# Designing a nanobody against a Streptomyces Dabb protein

The target was a Dabb family protein from Streptomyces, possibly just one domain of it.

Target sequence: MIQHIVLLKLRPPYSPDEPPLQELERDTNRLQDAIPAIKEMRFGRNVTQRADAHDYALVALFSDEDALASYLDHPAHREVSARWAAVSDRAVADLYEAQSPHEEE

Starting nanobody: QVQLVESGGGVVQAGGSLRLSCAASGSGFIIIEMAWYRQAPGNVRRLVAAIVPWLGRPNYEDSVRGRFTISRDNAENTVSLQMNSLKPEDTAIYYCNVEVFDLSTDEVHESWGQGTQVTVSS

Modelled complex:
Amino acid sequence: MIQHIVLLKLRPPYSPDEPPLQELERDTNRLQDAIPAIKEMRFGRNVTQRADAHDYALVALFSDEDALASYLDHPAHREVSARWAAVSDRAVADLYEAQSPHEEE
Amino acid sequence: QVQLVESGGGVVQAGGSLRLSCAASGSGFIIIEMAWYRQAPGNVRRLVAAIVPWLGRPNYEDSVRGRFTISRDNAENTVSLQMNSLKPEDTAIYYCNVEVFDLSTDEVHESWGQGTQVTVSS
């Protein structure tokens, strides 16, 4: 299993409360409906105000590296990523995850 | 690759108007930002106005706010700069700038036009 982690930081002057950014948030959340390779996904706004905090986090789970690559190359993901690239800086980490003992198959 | 074609520069009297246009063409990318920059003699190139297509709200340099209007034709990948109430201080070479999301590399790249001269005489 691979856990895919993305942090997004809005560049000035963009704000999470602008309607076009709220639409982008909704479209980002809908990726799990459009992309079969996603096993689990959570996307949300940061809730703390720290100097080193980002504005959003995405955490998604994939079965293997091929599933992750299929997600990254998917047209829906590319479109959403292009919109984020216009307004934000991102950081990415990918972690190997062992299967949970309570795994829901 | 992105190809840019600029037009609309020239010489105008103070208080006059000009409209700059820039058409982007090519394939393998998504346009994520379109902008106009200018460079006066002896100065660095500076942002004048920018638009992110899906946001719809442009950003302007303070000195041009209320006088200049940036707009985009979404169907034609064309950005325009309507310049009203022109001043001698607006004299510069104006450059079209486009940022693209490259679909093959997932990287952001910039492309620049050749520049068009705007001269405002007093």
């Amino acid at each position: 299993m691979i856990q895919h982690i993305v942090l997004l930081k809005l560049r000035p002057p963009y704000s999470p409360d602008e309607p076009p950014l709220q639409e982008l948030e909704r479209d980002t959340n809908r990726l799990q409906d459009a992309i079969p390779a996603i096993k689990e996904m959570r996307f949300g706004r940061n809730v703390t105000q720290r100097a080193d905090a980002h504005d959003y986090a995405l955490v998604a789970l994939f079965s293997d590296e091929d599933a992750l690559a299929s997600y990254l190359d998917h047209p829906a993901h590319r479109e959403v990523s292009a919109r984020w690239a216009a307004v934000s800086d991102r950081a990415v980490a990918d972690l190997y995850e062992a299967q949970s003992p309570h795994e829901e198959e | 690759q992105v190809q840019l074609v600029e037009s609309g520069g020239g010489v105008v009297q103070a208080g006059g108007s000009l409209r700059l246009s820039c058409a982007a063409s090519g394939s393998g990318f998504i346009i994520i930002e379109m902008a106009w920059y200018r460079q006066a003699p002896g100065n660095v190139r500076r942002l004048v106005a920018a638009i992110v297509p899906w946001l719809g709200r442009p950003n302007y340099e303070d000195s041009v706010r209320g006088r200049f209007t940036i707009s985009r034709d979404n169907a034609e990948n064309t950005v325009s700069l309507q310049m009203n109430s022109l001043k001698p201080e607006d004299t510069a070479i104006y450059y079209c700038n486009v940022e693209v999301f490259d679909l093959s590399t997932d990287e952001v790249h910039e492309s620049w036009g050749q520049g068009t001269q705007v001269t405002v005489s007093s």

The site was largely helical, spanning target Leu72 to Val87, plus nearby Tyr14, Glu18, Pro20, Leu24 and Arg90. Numbering runs sequentially along each chain, not by an antibody scheme. All structures and outcomes here were computed, not measured.

## 1. Ile32 to Gln

Introducing Ile32 to Gln was predicted to lower binding. In the nanobody's CDR1, Ile32 had rested against target Ala82, Ala85 and Ala86. Their methyl groups offer an amide no hydrogen-bond partner, which may explain why the variant could not be placed reliably.

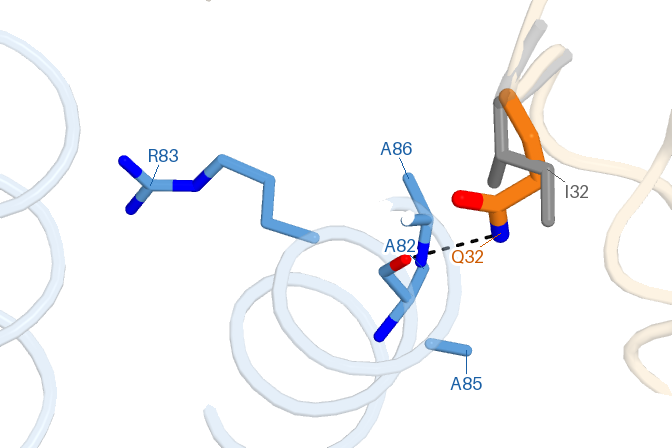
Ile32 to Gln beside target Ala82, Arg83, Ala85 and Ala86, with the old side chain gray, the new orange and the target blue. Only one of the repeated predictions is pictured each time, with dashes for its possible hydrogen bonds; the text follows the consensus of the predictions, so the two can differ.

## 2. Ile30 to Met, Phe101 to Gly

Engineered into the running best, Ile30 to Met and Phe101 to Gly greatly loosened predicted binding. Both original residues, from CDR1 and CDR3 respectively, had touched target Ala82. The new binding mode was uncertain. Glycine removed an entire ring, a plausible cost, though neither substitution was tested alone.

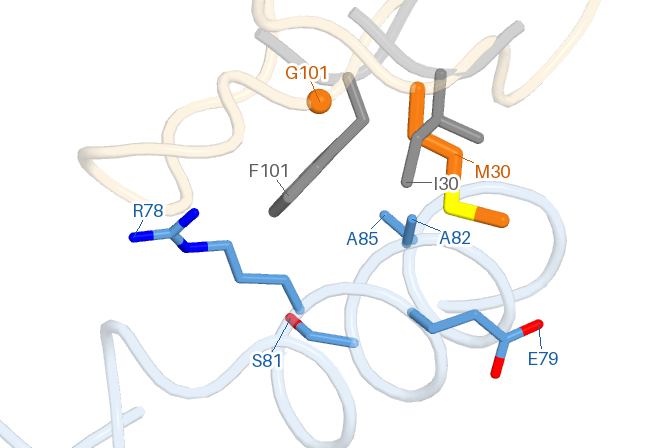
Ile30 to Met and Phe101 to Gly near target Arg78, Ser81 and Ala82.

## 3. Trp54 to Met

There was reason to expect much weaker binding from Trp54 to Met. This CDR2 tryptophan had lain against target Pro20, Leu21, Leu24, Arg83, Ala86 and Val87. Methionine is hydrophobic but probably too slender to fill that space, and no dependable pose emerged.

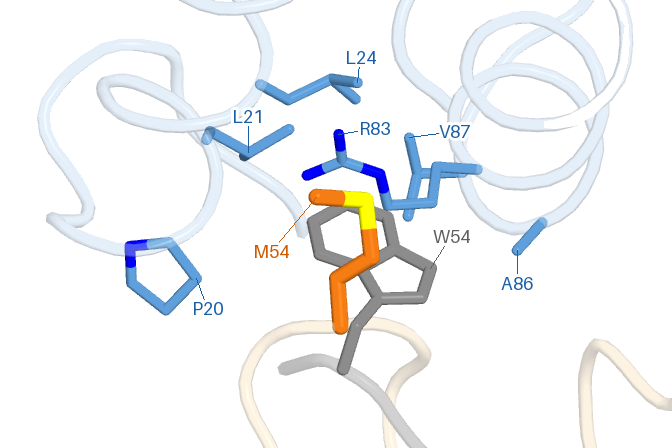
Trp54 to Met, overlaid on the earlier pose, among target Pro20, Leu24, Arg83 and Val87.

## 4. Trp54 to Phe, Phe101 to Ser

The complex bearing Trp54 to Phe and Phe101 to Ser was likely looser than the running best, with its geometry unresolved. Phenylalanine offered a smaller ring to the patch around target Leu24, and serine offered little to Ala82. Either loss could have mattered.

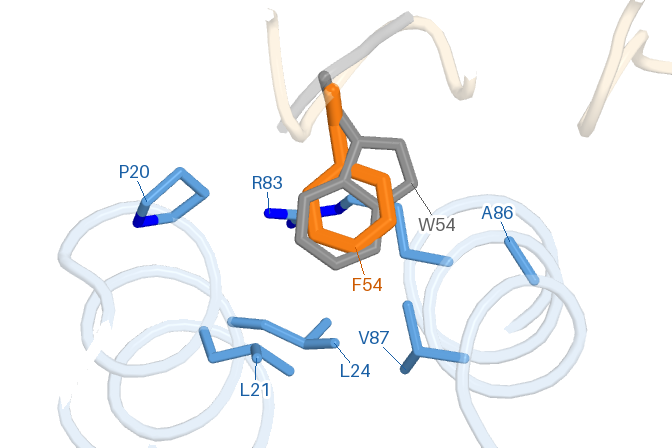
Trp54 to Phe among target Pro20, Leu24, Arg83 and Val87.

## 5. Leu55 to Gly, Asn59 to Asp, Leu103 to Phe

Introducing Leu55 to Gly, Asn59 to Asp and Leu103 to Phe sharply lowered predicted binding. Leu55 had contacted target Tyr14 and Pro20, Asn59 had grazed Pro13, and Leu103 had met Arg78. Without a trustworthy pose, losing Leu55's hydrophobic side chain was only a suspected cause.

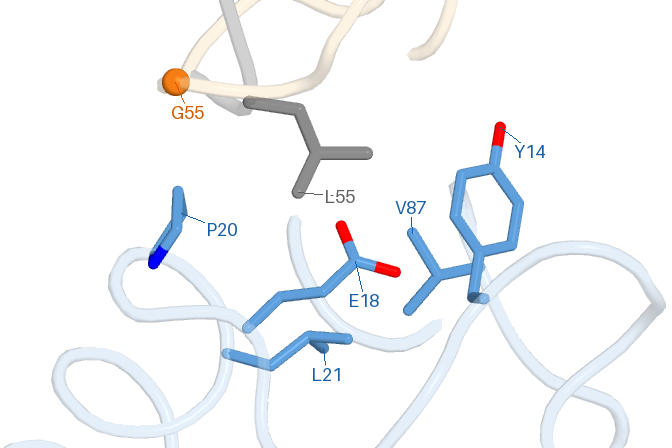
Leu55 to Gly, overlaid on the earlier pose, near target Tyr14 and Pro20.

## 6. Val52 to Glu, Asn59 to Ile

Together, Val52 to Glu and Asn59 to Ile loosened modelled binding severely and left the pose in doubt. Val52 had sat against target Ala86, an unpromising partner for a charge, although the substitution near target Pro13 may also have contributed.

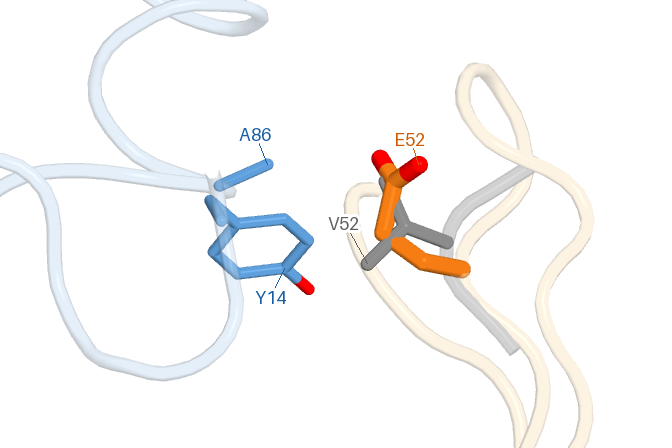
Val52 to Glu near target Tyr14 and Ala86.

## 7. Ile32 to Phe, Leu55 to Pro, Arg57 to Lys

Ile32 to Phe, Leu55 to Pro and Arg57 to Lys were expected to make binding far weaker. No convincing arrangement was found. Phenylalanine might have crowded the target's alanines, and proline might have distorted CDR2 beside target Tyr14. Arg57 had only brushed target Glu18.

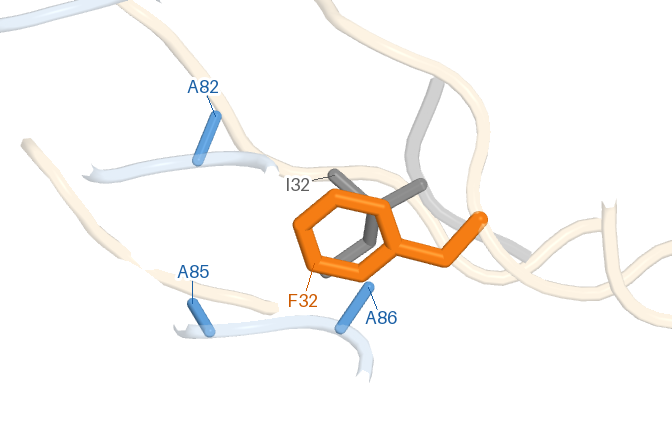
Ile32 to Phe facing target Ala82, Ala85 and Ala86.

## 8. Glu33 to Ile, Leu55 to Ile, Leu103 to Phe

The complex bearing Glu33 to Ile, Leu55 to Ile and Leu103 to Phe was likely tighter, and this became the running best. Glu33 had lacked a consistent partner, whereas Ile33 reached target Ala86. Ile55 kept target Tyr14 but lost Pro20, and Phe103 leaned on target Arg78 without the earlier backbone hydrogen bond. Trading a charge for hydrophobic contact at 33 plausibly helped, but the credit belonged to the combination.

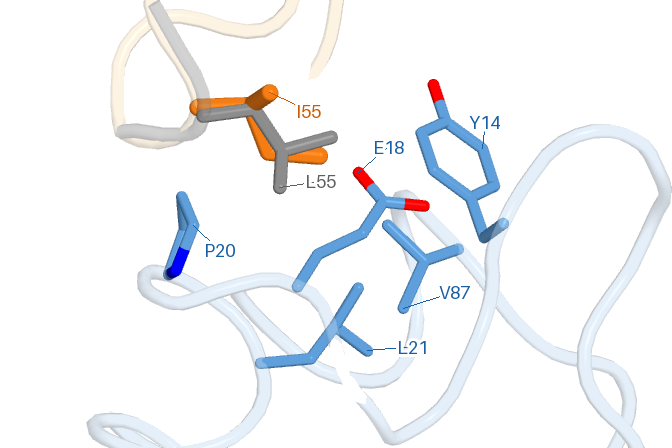
Leu55 to Ile near target Tyr14, Glu18 and Pro20.

## 9. Ile32 to Tyr, Ile55 to Val

Introducing Ile32 to Tyr and Ile55 to Val was predicted to lower binding steeply, and the pose became unreliable. Tyrosine may have been too bulky for the target's alanine patch, or valine too short to reach Tyr14.

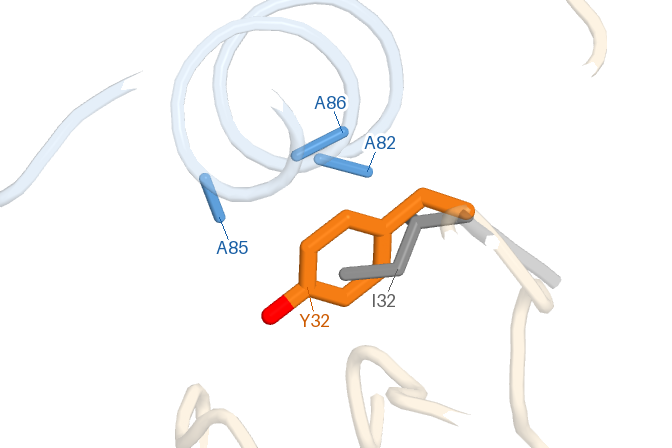
Ile32 to Tyr facing target Ala82, Ala85 and Ala86.

## 10. Ile30 to Pro, Phe101 to Met

Engineered into the running best, Ile30 to Pro and Phe101 to Met roughly preserved predicted binding. Pro30 lost target Ala82, while Met101 kept it but gave up Ser81. Trp54 also lost target Ala86, but Phe103 gained Ala82 and Asn59 settled against Pro13, perhaps compensating. The pair was not carried forward.

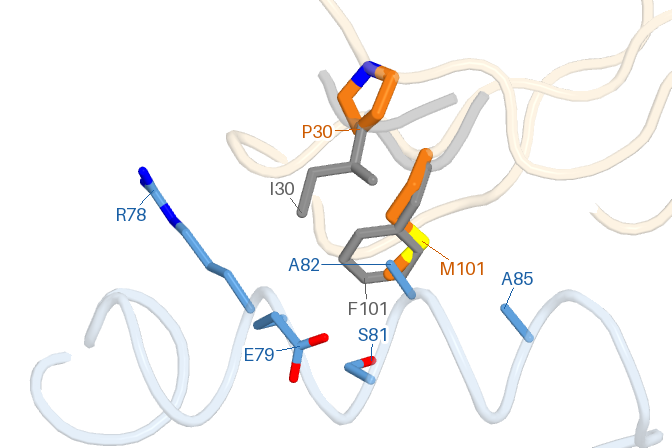
Phe101 to Met and Ile30 to Pro near target Ser81, Ala82 and Ala85.

## 11. Phe103 to Asp

There was reason to expect neither stronger nor weaker binding from Phe103 to Asp. The ring's contact with target Arg78 gave way to a hydrogen bond from the nanobody backbone. Despite the opposite charges, no salt bridge appeared. Phe103 stayed.

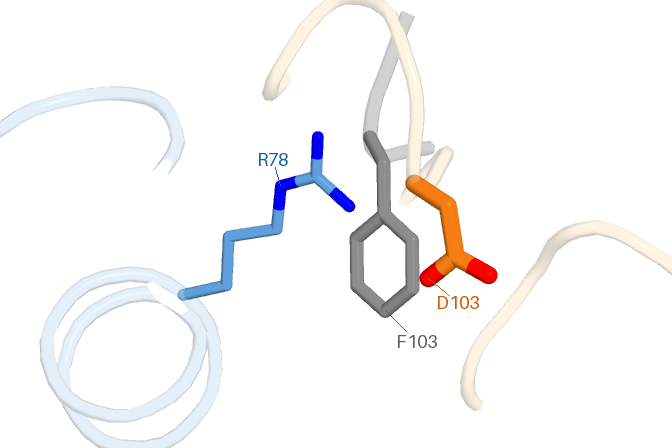
Phe103 to Asp beside target Arg78.

## 12. Ile55 to Gln

The complex bearing Ile55 to Gln was likely far looser, with no clear binding mode. Isoleucine had pressed against target Tyr14. This lone substitution suggested that a polar amide serves poorly beside that ring.

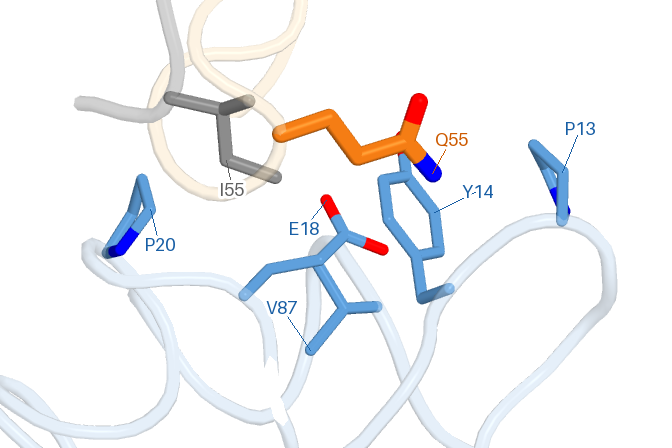
Ile55 to Gln, overlaid on the earlier pose, near target Pro13, Tyr14 and Pro20.

## 13. Phe103 to Gln

Introducing Phe103 to Gln left predicted binding about intact. A backbone hydrogen bond again replaced the ring's contact with target Arg78, while Asp106 lost its backbone bond to target Arg90. Backbone bonding needs no particular side chain, which may explain the tolerance. The running best was unchanged.

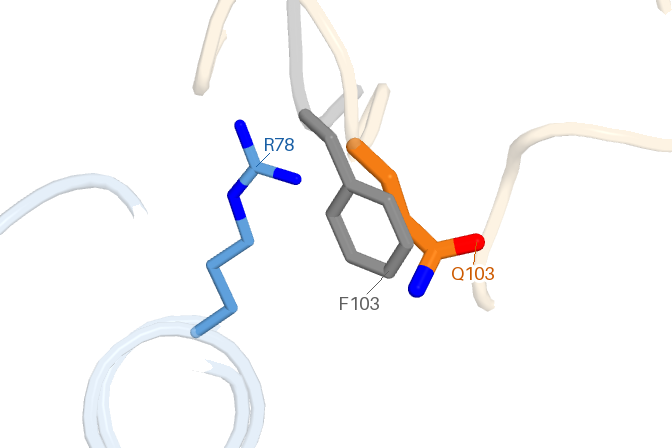
Phe103 to Gln beside target Arg78.

## 14. Phe103 to Arg

Engineered into the running best, Phe103 to Arg loosened modelled binding. It too bonded to target Arg78 through its backbone, but the nanobody shifted, separating Ile30 from target Ala82 and breaking Asp106's backbone bond to Arg90. Since neutral and acidic residues were tolerated, repulsion between the arginines was a reasonable inference.

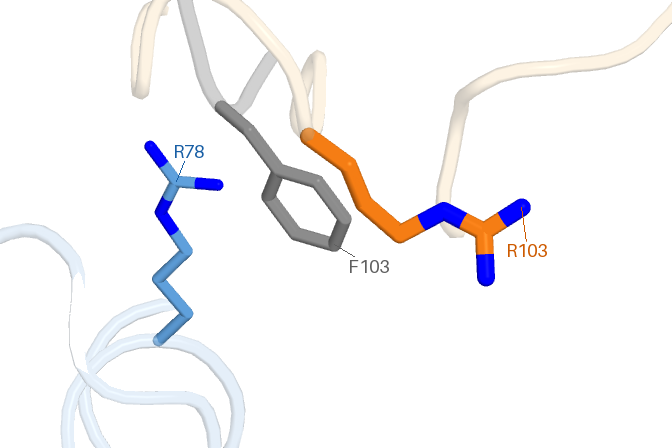
Phe103 to Arg beside target Arg78.

## 15. Pro53 to Val

There was reason to expect stronger binding from Pro53 to Val, which joined the running best. Neither residue touched the target consistently. Next door, however, Trp54 gave up target Ala86 and gained a hydrogen bond to the backbone of Arg83. Removing proline's constraint may have let CDR2 seat the tryptophan better.

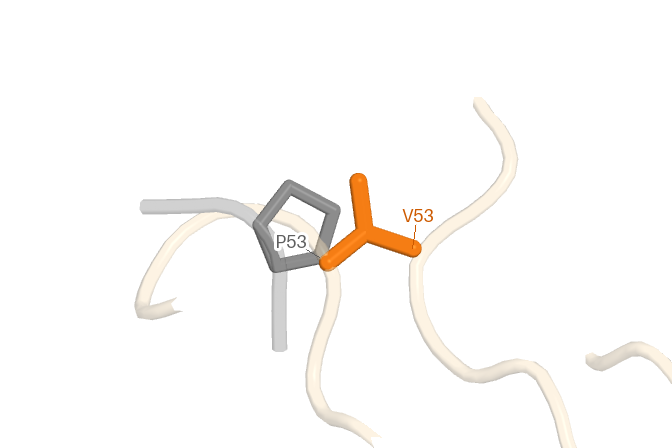
Pro53 to Val, with no target residue close enough to draw.

## 16. Asp106 to Gln, His109 to Lys

The complex bearing Asp106 to Gln and His109 to Lys was likely tighter, and both were kept. In CDR3, Gln106 surrendered aspartate's salt bridge to target Arg90 but retained the backbone bond. It also nestled against target Leu72 and hydrogen-bonded to its backbone. A longer, neutral side chain may have suited this spot near acidic target Asp73. Position 109 had no lasting contact before or after, though an indirect contribution remained possible.

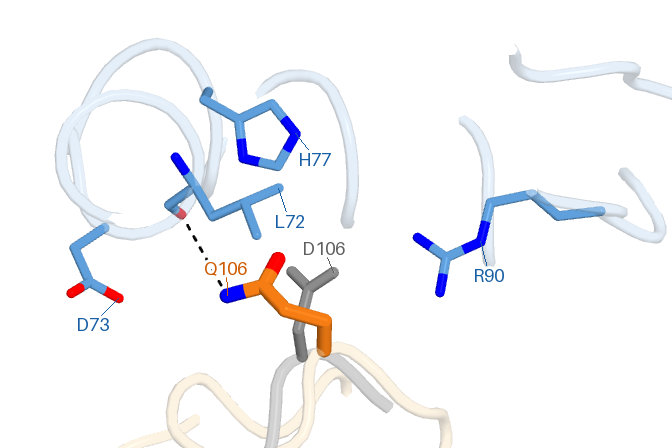
Asp106 to Gln among target Leu72, Asp73, His77 and Arg90.

## 17. Trp54 to Tyr, Phe101 to Tyr, Phe103 to Leu

Introducing Trp54 to Tyr, Phe101 to Tyr and Phe103 to Leu lowered predicted binding drastically. Tyr54 touched target Arg83, Ala86 and Val87 but lost Pro20, Leu24 and the hydrogen bond to Arg83. Tyr101 kept target Ser81 and Ala82, Leu103 held Arg78 with a backbone bond, and Gln106 gained a hydrogen bond to Asp73. The contacts therefore pointed to the missing tryptophan, without isolating it.

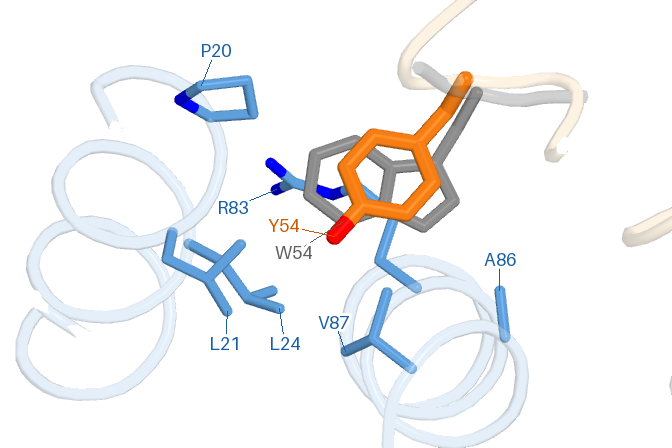
Trp54 to Tyr among target Pro20, Leu24, Arg83 and Val87.

## What this target wants

Design 16 was the overall best, with a confidently modelled interface and far better predicted binding than the start. It carried Ile33, Val53, Ile55, Phe103, Gln106 and Lys109.

Final nanobody: QVQLVESGGGVVQAGGSLRLSCAASGSGFIIIIMAWYRQAPGNVRRLVAAIVVWIGRPNYEDSVRGRFTISRDNAENTVSLQMNSLKPEDTAIYYCNVEVFDFSTQEVKESWGQGTQVTVSS

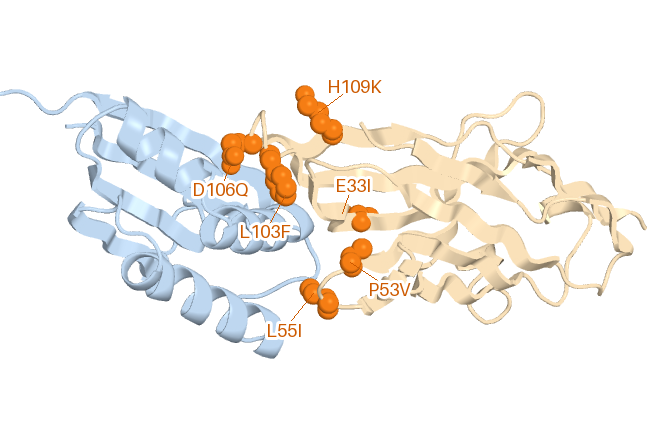
The final complex, with the target pale blue, the nanobody pale orange and side chains differing from the start as orange spheres.

The predictions favored a hydrophobic core built around nanobody Trp54, spanning target Pro20, Leu24, Arg83 and Val87 and bonding to Arg83's backbone, with valine rather than proline at 53. They also favored isoleucine at 32 against the target's alanines, isoleucine or leucine at 55 against Tyr14, and a sizeable hydrophobic residue at 101 over Ala82.

Ile33 and Gln106, the latter reaching target Leu72 and Arg90, each came with an improved combination. Position 103 accepted varied side chains beside target Arg78, and Arg57 ended in a salt bridge with target Glu18.

The predictions argued against shrinking Trp54, putting glutamine at 32 or 55, or placing arginine at 103. Less certainly, because other substitutions accompanied them, they disfavored aromatic rings at 32, a charge at 52 and small side chains at 55 or 101.